User: The target, a PadR N-terminal domain-containing transcription regulator, is: MEKSLRERLVKSHLDLIVLWLLKTKPRWGYEINIEIRERFKVYLSAGTLYPLLHSLEDKRYLEGVWESEKGRGRRIYRITPEGELFLSAGEKASQELLRKLSSNSEQT

The starting nanobody, numbered sequentially rather than by an antibody scheme, is: EVQLVESGGGLVQPGRSLTLSCAASGFSGIFLIAGWYRQAPGKQRELVAAIISDYTSYADSVKGRFTISRDNAKNSIYLQMNSLRPEDTALYYCAAGSEDGEFDYWGQGTQVTVSS

The predicted pose of the binder on its target:
Amino acid sequence: MEKSLRERLVKSHLDLIVLWLLKTKPRWGYEINIEIRERFKVYLSAGTLYPLLHSLEDKRYLEGVWESEKGRGRRIYRITPEGELFLSAGEKASQELLRKLSSNSEQT
Amino acid sequence: EVQLVESGGGLVQPGRSLTLSCAASGFSGIFLIAGWYRQAPGKQRELVAAIISDYTSYADSVKGRFTISRDNAKNSIYLQMNSLRPEDTALYYCAAGSEDGEFDYWGQGTQVTVSS
């Protein structure tokens, strides 16, 4: 039950979590998945992660750039200014939701 | 062990088409990442086209002219090159990777020469 609820909450916020991870530094897809596993104890398949990355890139919240010819051929993702604005708005909306759910009064 | 062997290169006139093929052996399953690089004399190697998961990307210089595809039943990766130009002349390399989203395996390359 706790694992199922944690997974559901994390999966409902994956877009914000990915952008949050990319705000600290650019990362490749494997690294994003490792960070989510380590920090949130949620395991994502490539079939879940890469469609999300593509969707966020399509919305211009992040961009992928292929590594130069000297590195390993990886697609490195980085957050954009638009993505930072979306992340900030999403954090605020999530805090407000949790504030309302914690209220024991219909006056709020 | 995993081997990638390119074929289909050659000498062609500008405006013509070629299809490059890359046969993979020693691997069971589906590559997460597959792609084509090229290197012209005196230039750095550049990514031409790639598939990661099911999503393709292309170098700006080849968009609309080149198409990457794969056939999992044949363990093969393809590059359809249309409207070839002299600046497409290069040694073309196939590359692939299985799990981590980076190119682990590389072919020896096939030469494409576009000239009148």

Where do they meet?

Advisor: The target site spans helix residues including Tyr30, Tyr50, Pro51 and His54, strand residues including Trp66 and Arg75, and loop residues Trp28, Arg72, Gly73 and Arg74. All structures and binding effects here are computed rather than measured.

User: The first trial combines L32F and E99G. Binder Leu32 in CDR1 touches target Tyr50; Glu99 in CDR3 has no regular partner. Would it bind better or worse?

Advisor: Worse, the prediction says, with no reliable pose. The ring may fit poorly, or glycine may loosen CDR3.

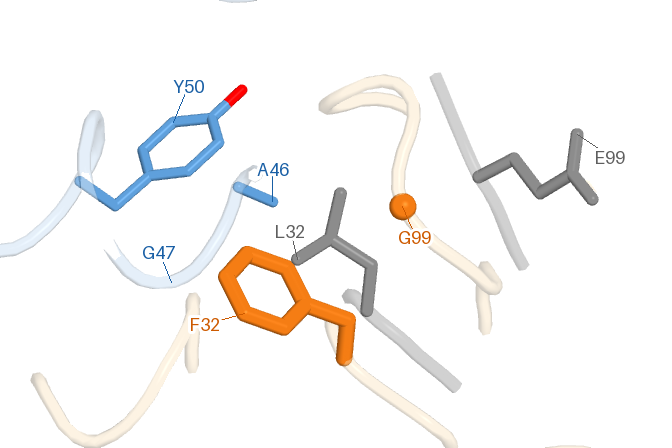
L32F and E99G near target Ala46, Gly47 and Tyr50, with old side chains gray, new ones orange and target residues blue. In every panel, a dashed line is a polar contact in that particular model; the text follows the consensus of the predictions, so the two can differ.

User: Binder Ser53 in CDR2 meets target Tyr50, while Gly101 in CDR3 grazes target Trp28, Tyr50 and Gly73 through Arg75. Is S53T with G101F a gain or a loss?

Advisor: A large predicted loss, leaving the placement uncertain. Phenylalanine may not fit where glycine sits, though threonine could contribute.

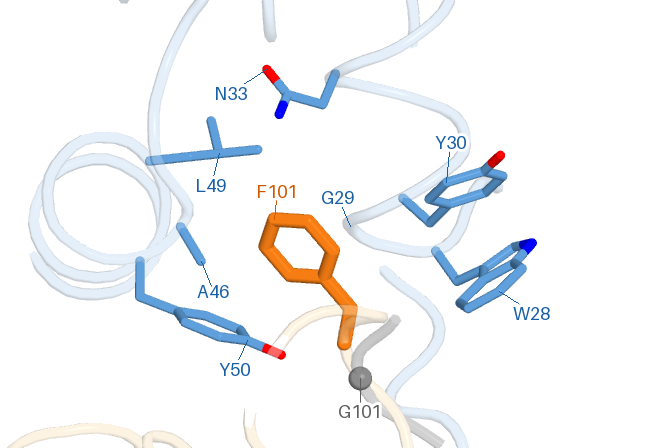
G101F among target Trp28, Tyr30 and Tyr50.

User: Imagine only I33E, replacing a CDR1 residue that rests on target Trp66. How would affinity compare?

Advisor: It is predicted to be lower. The binder changes pose, its Glu33 forming a hydrogen bond to target Ser88 and a salt bridge to Lys92. A charge probably suits the original hydrophobic contact poorly.

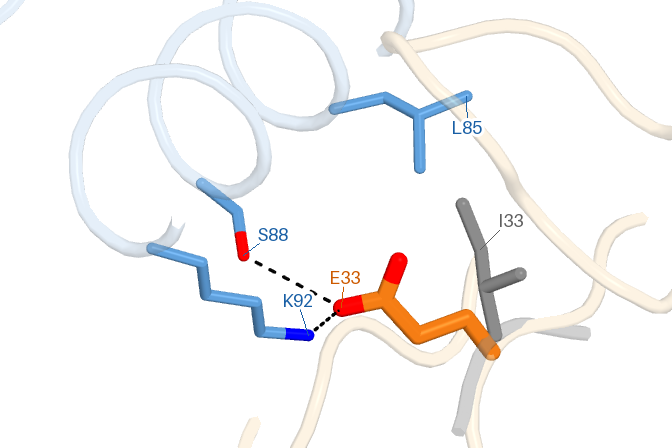
I33E near target Leu85, Ser88 and Lys92, with the old binder laid onto the new pose.

User: Categorise Y55V with F103L. Binder Tyr55 in CDR2 contacts target Pro51 and His54; Phe103 in CDR3 contacts target Trp66 and Gly73.

Advisor: Strongly affinity-reducing, as modelled, and no dependable pose emerges. Both swaps remove aromatic rings, plausibly costing packing surface.

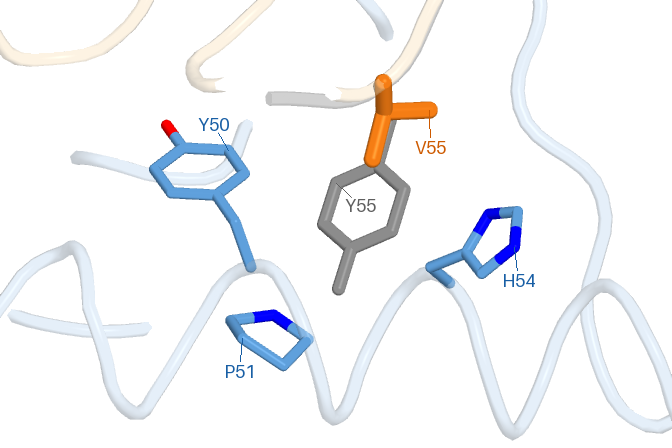
Y55V laid onto the earlier pose, beside target Tyr50, Pro51 and His54.

User: Weaker or stronger with D100I? Binder Asp100 in CDR3 lies against target Trp28 and Tyr30.

Advisor: Neither, by prediction, so the swap is not kept. Isoleucine touches the same rings, suggesting the charge is dispensable.

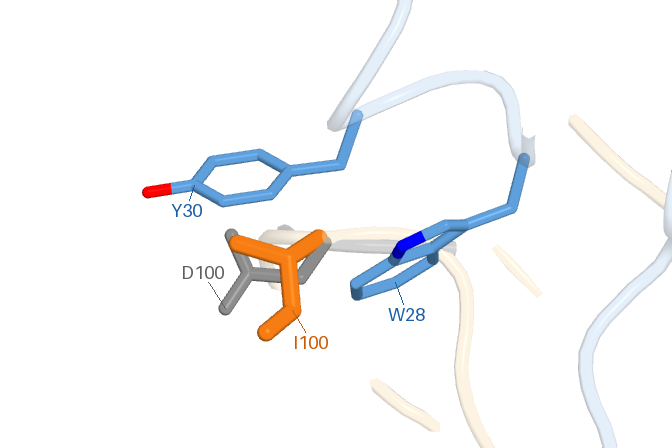
D100I beside target Trp28 and Tyr30.

User: Does G101A, at the glycine brushing target Trp28, Tyr50 and Gly73 through Arg75, undermine binding?

Advisor: No, it is expected to keep pace, though glycine stays. Alanine skims the same residues except Arg75, which binder Ile52 now contacts. There seems to be room for a methyl group.

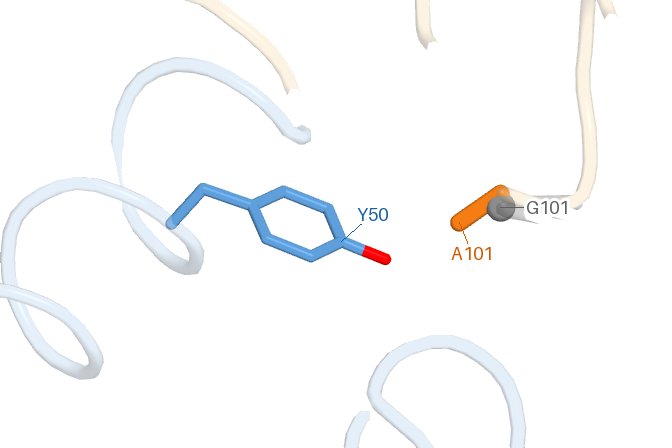
G101A beside target Tyr50.

User: Binder Ile52 in CDR2 spans target Tyr50 and Trp66. Is binding better or worse with I52A, plus D100I at the contact with target Trp28 and Tyr30?

Advisor: Far worse in the prediction, with no trustworthy pose. Since D100I alone is neutral, I52A is the likely cause, perhaps leaving a gap between the target's rings.

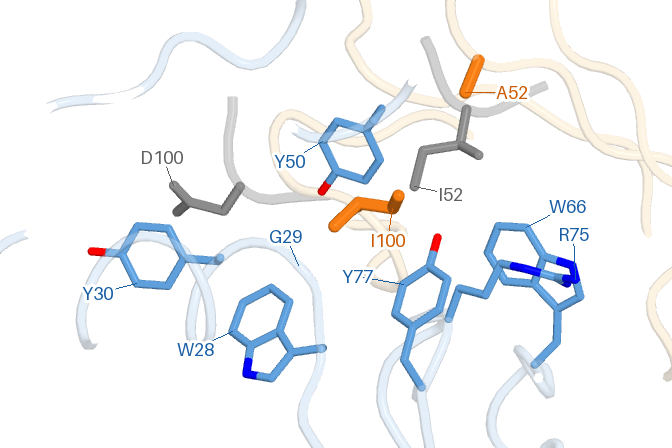
I52A and D100I laid onto the earlier pose, near target Trp28, Tyr30, Tyr50 and Trp66.

User: Is S53Y a gain or a loss? The serine touches only target Tyr50.

Advisor: A predicted gain, and this variant replaces the start as the working design. Binder Tyr53 covers target Ala46, Gly47, Tyr50 and Pro51. The small alanine and glycine probably let a broad ring lie close to the helix.

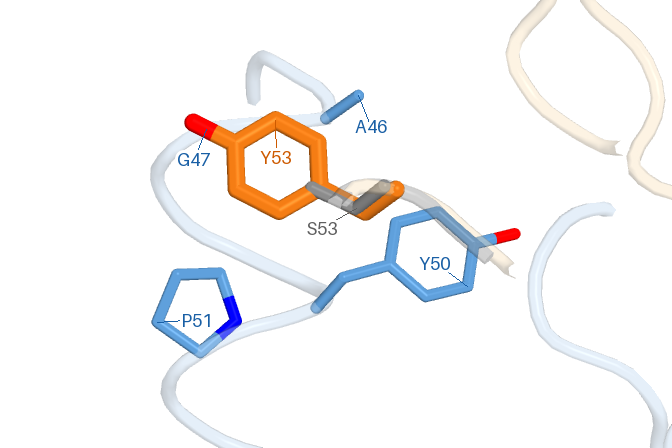
S53Y against target Ala46, Gly47, Tyr50 and Pro51.

User: Suppose the working design takes Y55T and D100L, changing its contacts with target Pro51 and His54, and Trp28 and Tyr30, respectively. How does affinity compare?

Advisor: Computed affinity is far lower, and the pose is unresolved. Position 100 tolerates the similar isoleucine, so I suspect the loss of binder Tyr55, although this trial does not isolate it.

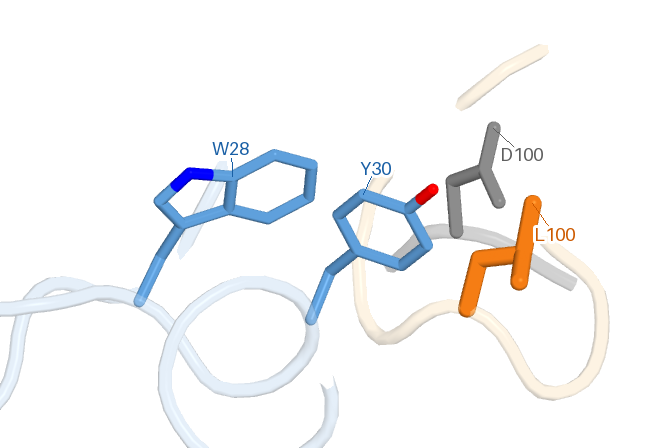
D100L beside target Trp28 and Tyr30.

User: Binder Ile52 now touches target Tyr50, Trp66 and Arg75, and binder Asp100 still meets target Trp28 and Tyr30. How would you class I52L with D100T?

Advisor: Affinity-enhancing, by prediction, and both swaps carry forward. Each position keeps its partners, while binder Tyr55 gains target Tyr50. A subtly better fit is plausible, but the contacts do not reveal which swap helps.

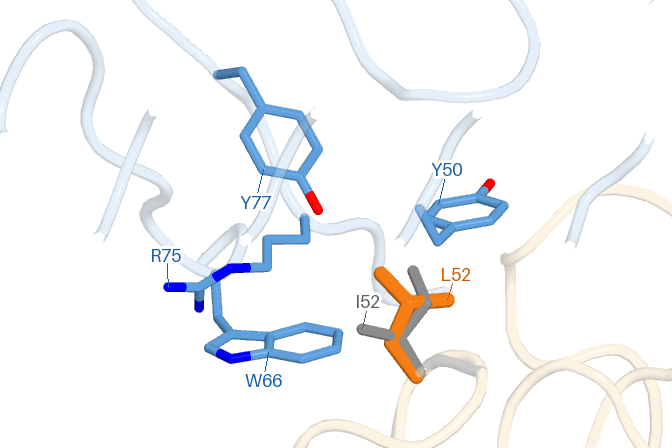
I52L among target Tyr50, Trp66, Arg75 and Tyr77.

User: Weaker or stronger with G101V and D104Q? Binder Gly101 lightly brushes target Trp28, Gly73 and Arg74; Asp104 in CDR3 makes no consistent contact.

Advisor: Weaker, as modelled. Binder Val101 presses on target Tyr50, while binder Leu32 and Tyr55 lose that ring and binder Thr100 loses target Tyr30. Valine may crowd a space that accepts alanine, though D104Q could also matter, even with glutamine finding no stable partner.

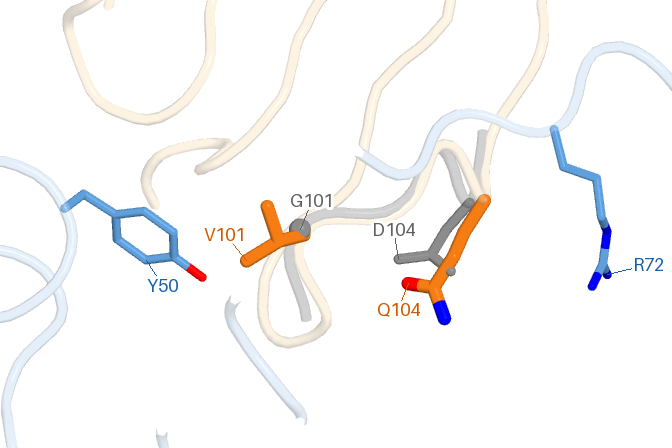
G101V and D104Q with target Tyr50 and Arg72.

User: Does L52F with Y55T undermine the working design? Binder Leu52 contacts target Tyr50, Trp66 and Arg75; binder Tyr55 contacts target Tyr50, Pro51 and His54.

Advisor: Yes, predicted binding falls sharply. Binder Phe52 adds target His54, but binder Thr55 disengages. Binder Tyr53 leaves target Ala46 and Gly47, and binder Leu32 leaves target Tyr50. New hydrogen bonds to target His54 and Tyr50 apparently cannot offset the disrupted packing.

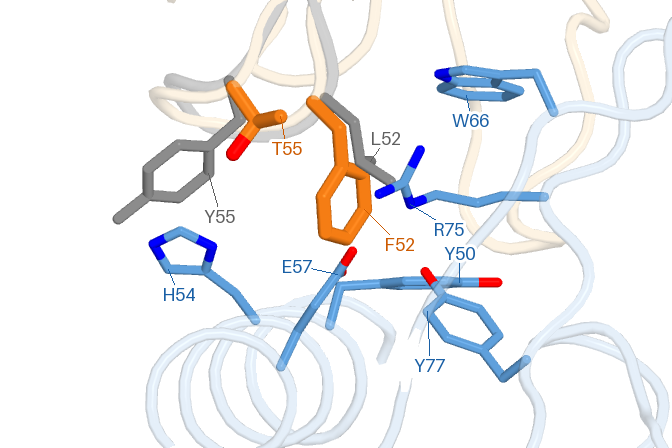
L52F and Y55T near target Tyr50, His54 and Trp66, with the old binder laid onto the new pose.

User: Binder Phe103 now rests against target Gly73. Would binding be better or worse after F103T?

Advisor: Much worse, according to the prediction, with no convincing pose. Threonine probably cannot replace a flat ring against the exposed glycine backbone, and that ring may also support CDR3's shape.

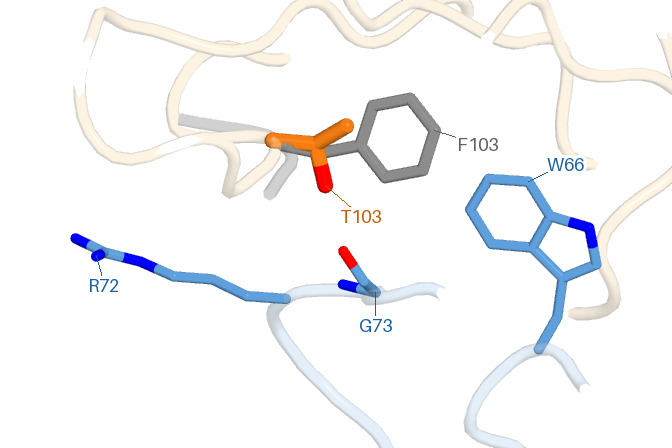
F103T laid onto the earlier pose, near target Trp66, Arg72 and Gly73.

User: In CDR2, Thr56 has no lasting target contact, while Ser57 hydrogen-bonds to target Trp66 and Arg75 and leans on that tryptophan. Is T56P with S57F a gain or a loss?

Advisor: A computed gain, so both join the working design. Binder Phe57 lies against target Trp66 and Arg75 without those hydrogen bonds, binder Pro56 has no steady partner, and binder Tyr55 loses target Tyr50. The new ring may suit the flat tryptophan and arginine groups, and proline may stiffen the loop; their contributions cannot be separated.

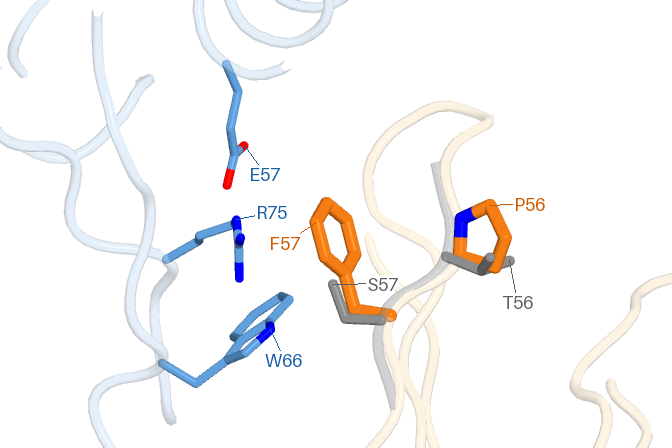
T56P and S57F near target Glu57, Trp66 and Arg75.

User: Picture Y53I with F57E. Binder Tyr53 covers target Ala46, Gly47, Tyr50 and Pro51, and binder Phe57 covers target Trp66 and Arg75. What happens to affinity?

Advisor: It is predicted to be far lower. Binder Ile53 retains only target Tyr50, while binder Glu57 forms a salt bridge with target Arg75 but loses Trp66. Binder Leu52 also loses target Arg75. The charge pair seems a poor exchange for two aromatic surfaces.

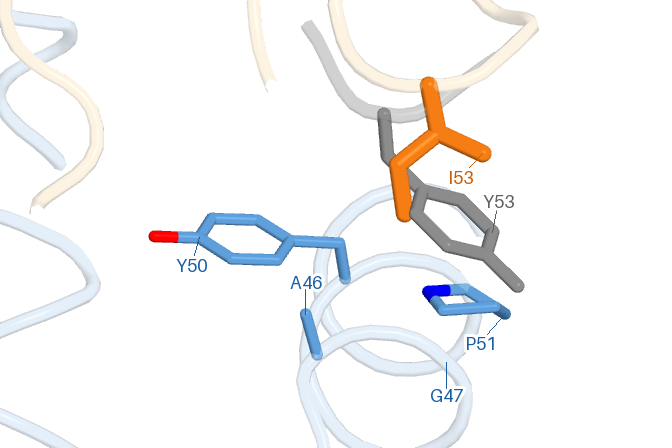
Y53I beside target Ala46, Gly47, Tyr50 and Pro51.

User: How would you categorise Y55L alone, where the tyrosine meets target Pro51 and His54?

Advisor: Affinity-reducing, in the prediction. Leucine keeps target His54 but loses Pro51, suggesting that it takes a ring's breadth to span both.

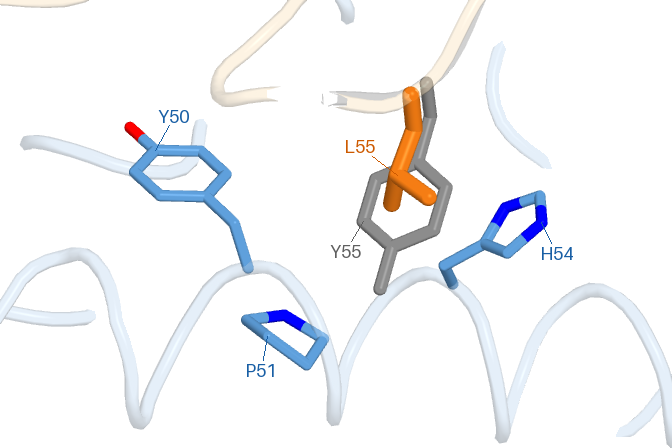
Y55L beside target Tyr50, Pro51 and His54.

User: Which design ranks best overall?

Advisor: The one carrying I52L, S53Y, T56P, S57F and D100T, predicted to bind far better than the start, with a confidently modelled interface: EVQLVESGGGLVQPGRSLTLSCAASGFSGIFLIAGWYRQAPGKQRELVAAILYDYPFYADSVKGRFTISRDNAKNSIYLQMNSLRPEDTALYYCAAGSETGEFDYWGQGTQVTVSS

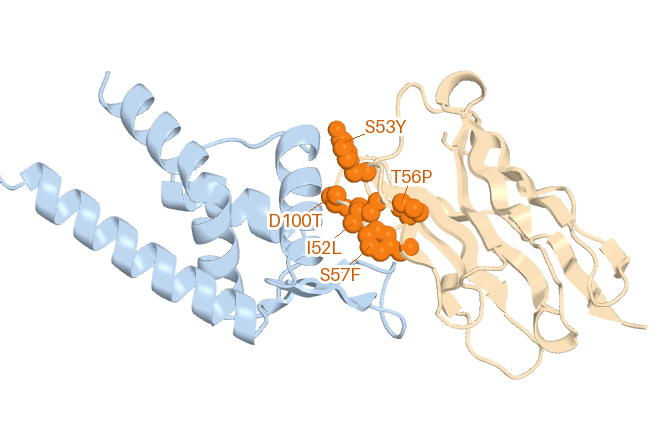
The whole final complex, with the target pale blue, the binder pale orange and side chains that differ from the start as orange spheres.

User: What does this target want from a binder?

Advisor: The predictions favor broad hydrophobic and aromatic packing around target Tyr50 and Trp66. In CDR2, that means Leu52 between those rings, Tyr53 and Tyr55 along the target helix, and Phe57 against target Trp66 and Arg75. The support for binder Leu52 comes paired with Thr100, and that for Phe57 with Pro56. Binder Leu32 also meets target Tyr50, while binder Ile33, Ala50 and framework Leu47 gather around target Trp66.

In CDR3, they favor glycine or alanine at 101 and Phe103 against target Gly73, with some latitude at 100. Target Arg72 is held by binder Glu102, a backbone hydrogen bond from Phe103 and a salt bridge from Asp104.

They argue against glutamate at binder position 33 and against losing the rings at 55 or 103. On the less certain evidence of paired swaps, they also disfavor alanine at 52, bulk at 101, and giving up the aromatics at 53 and 57.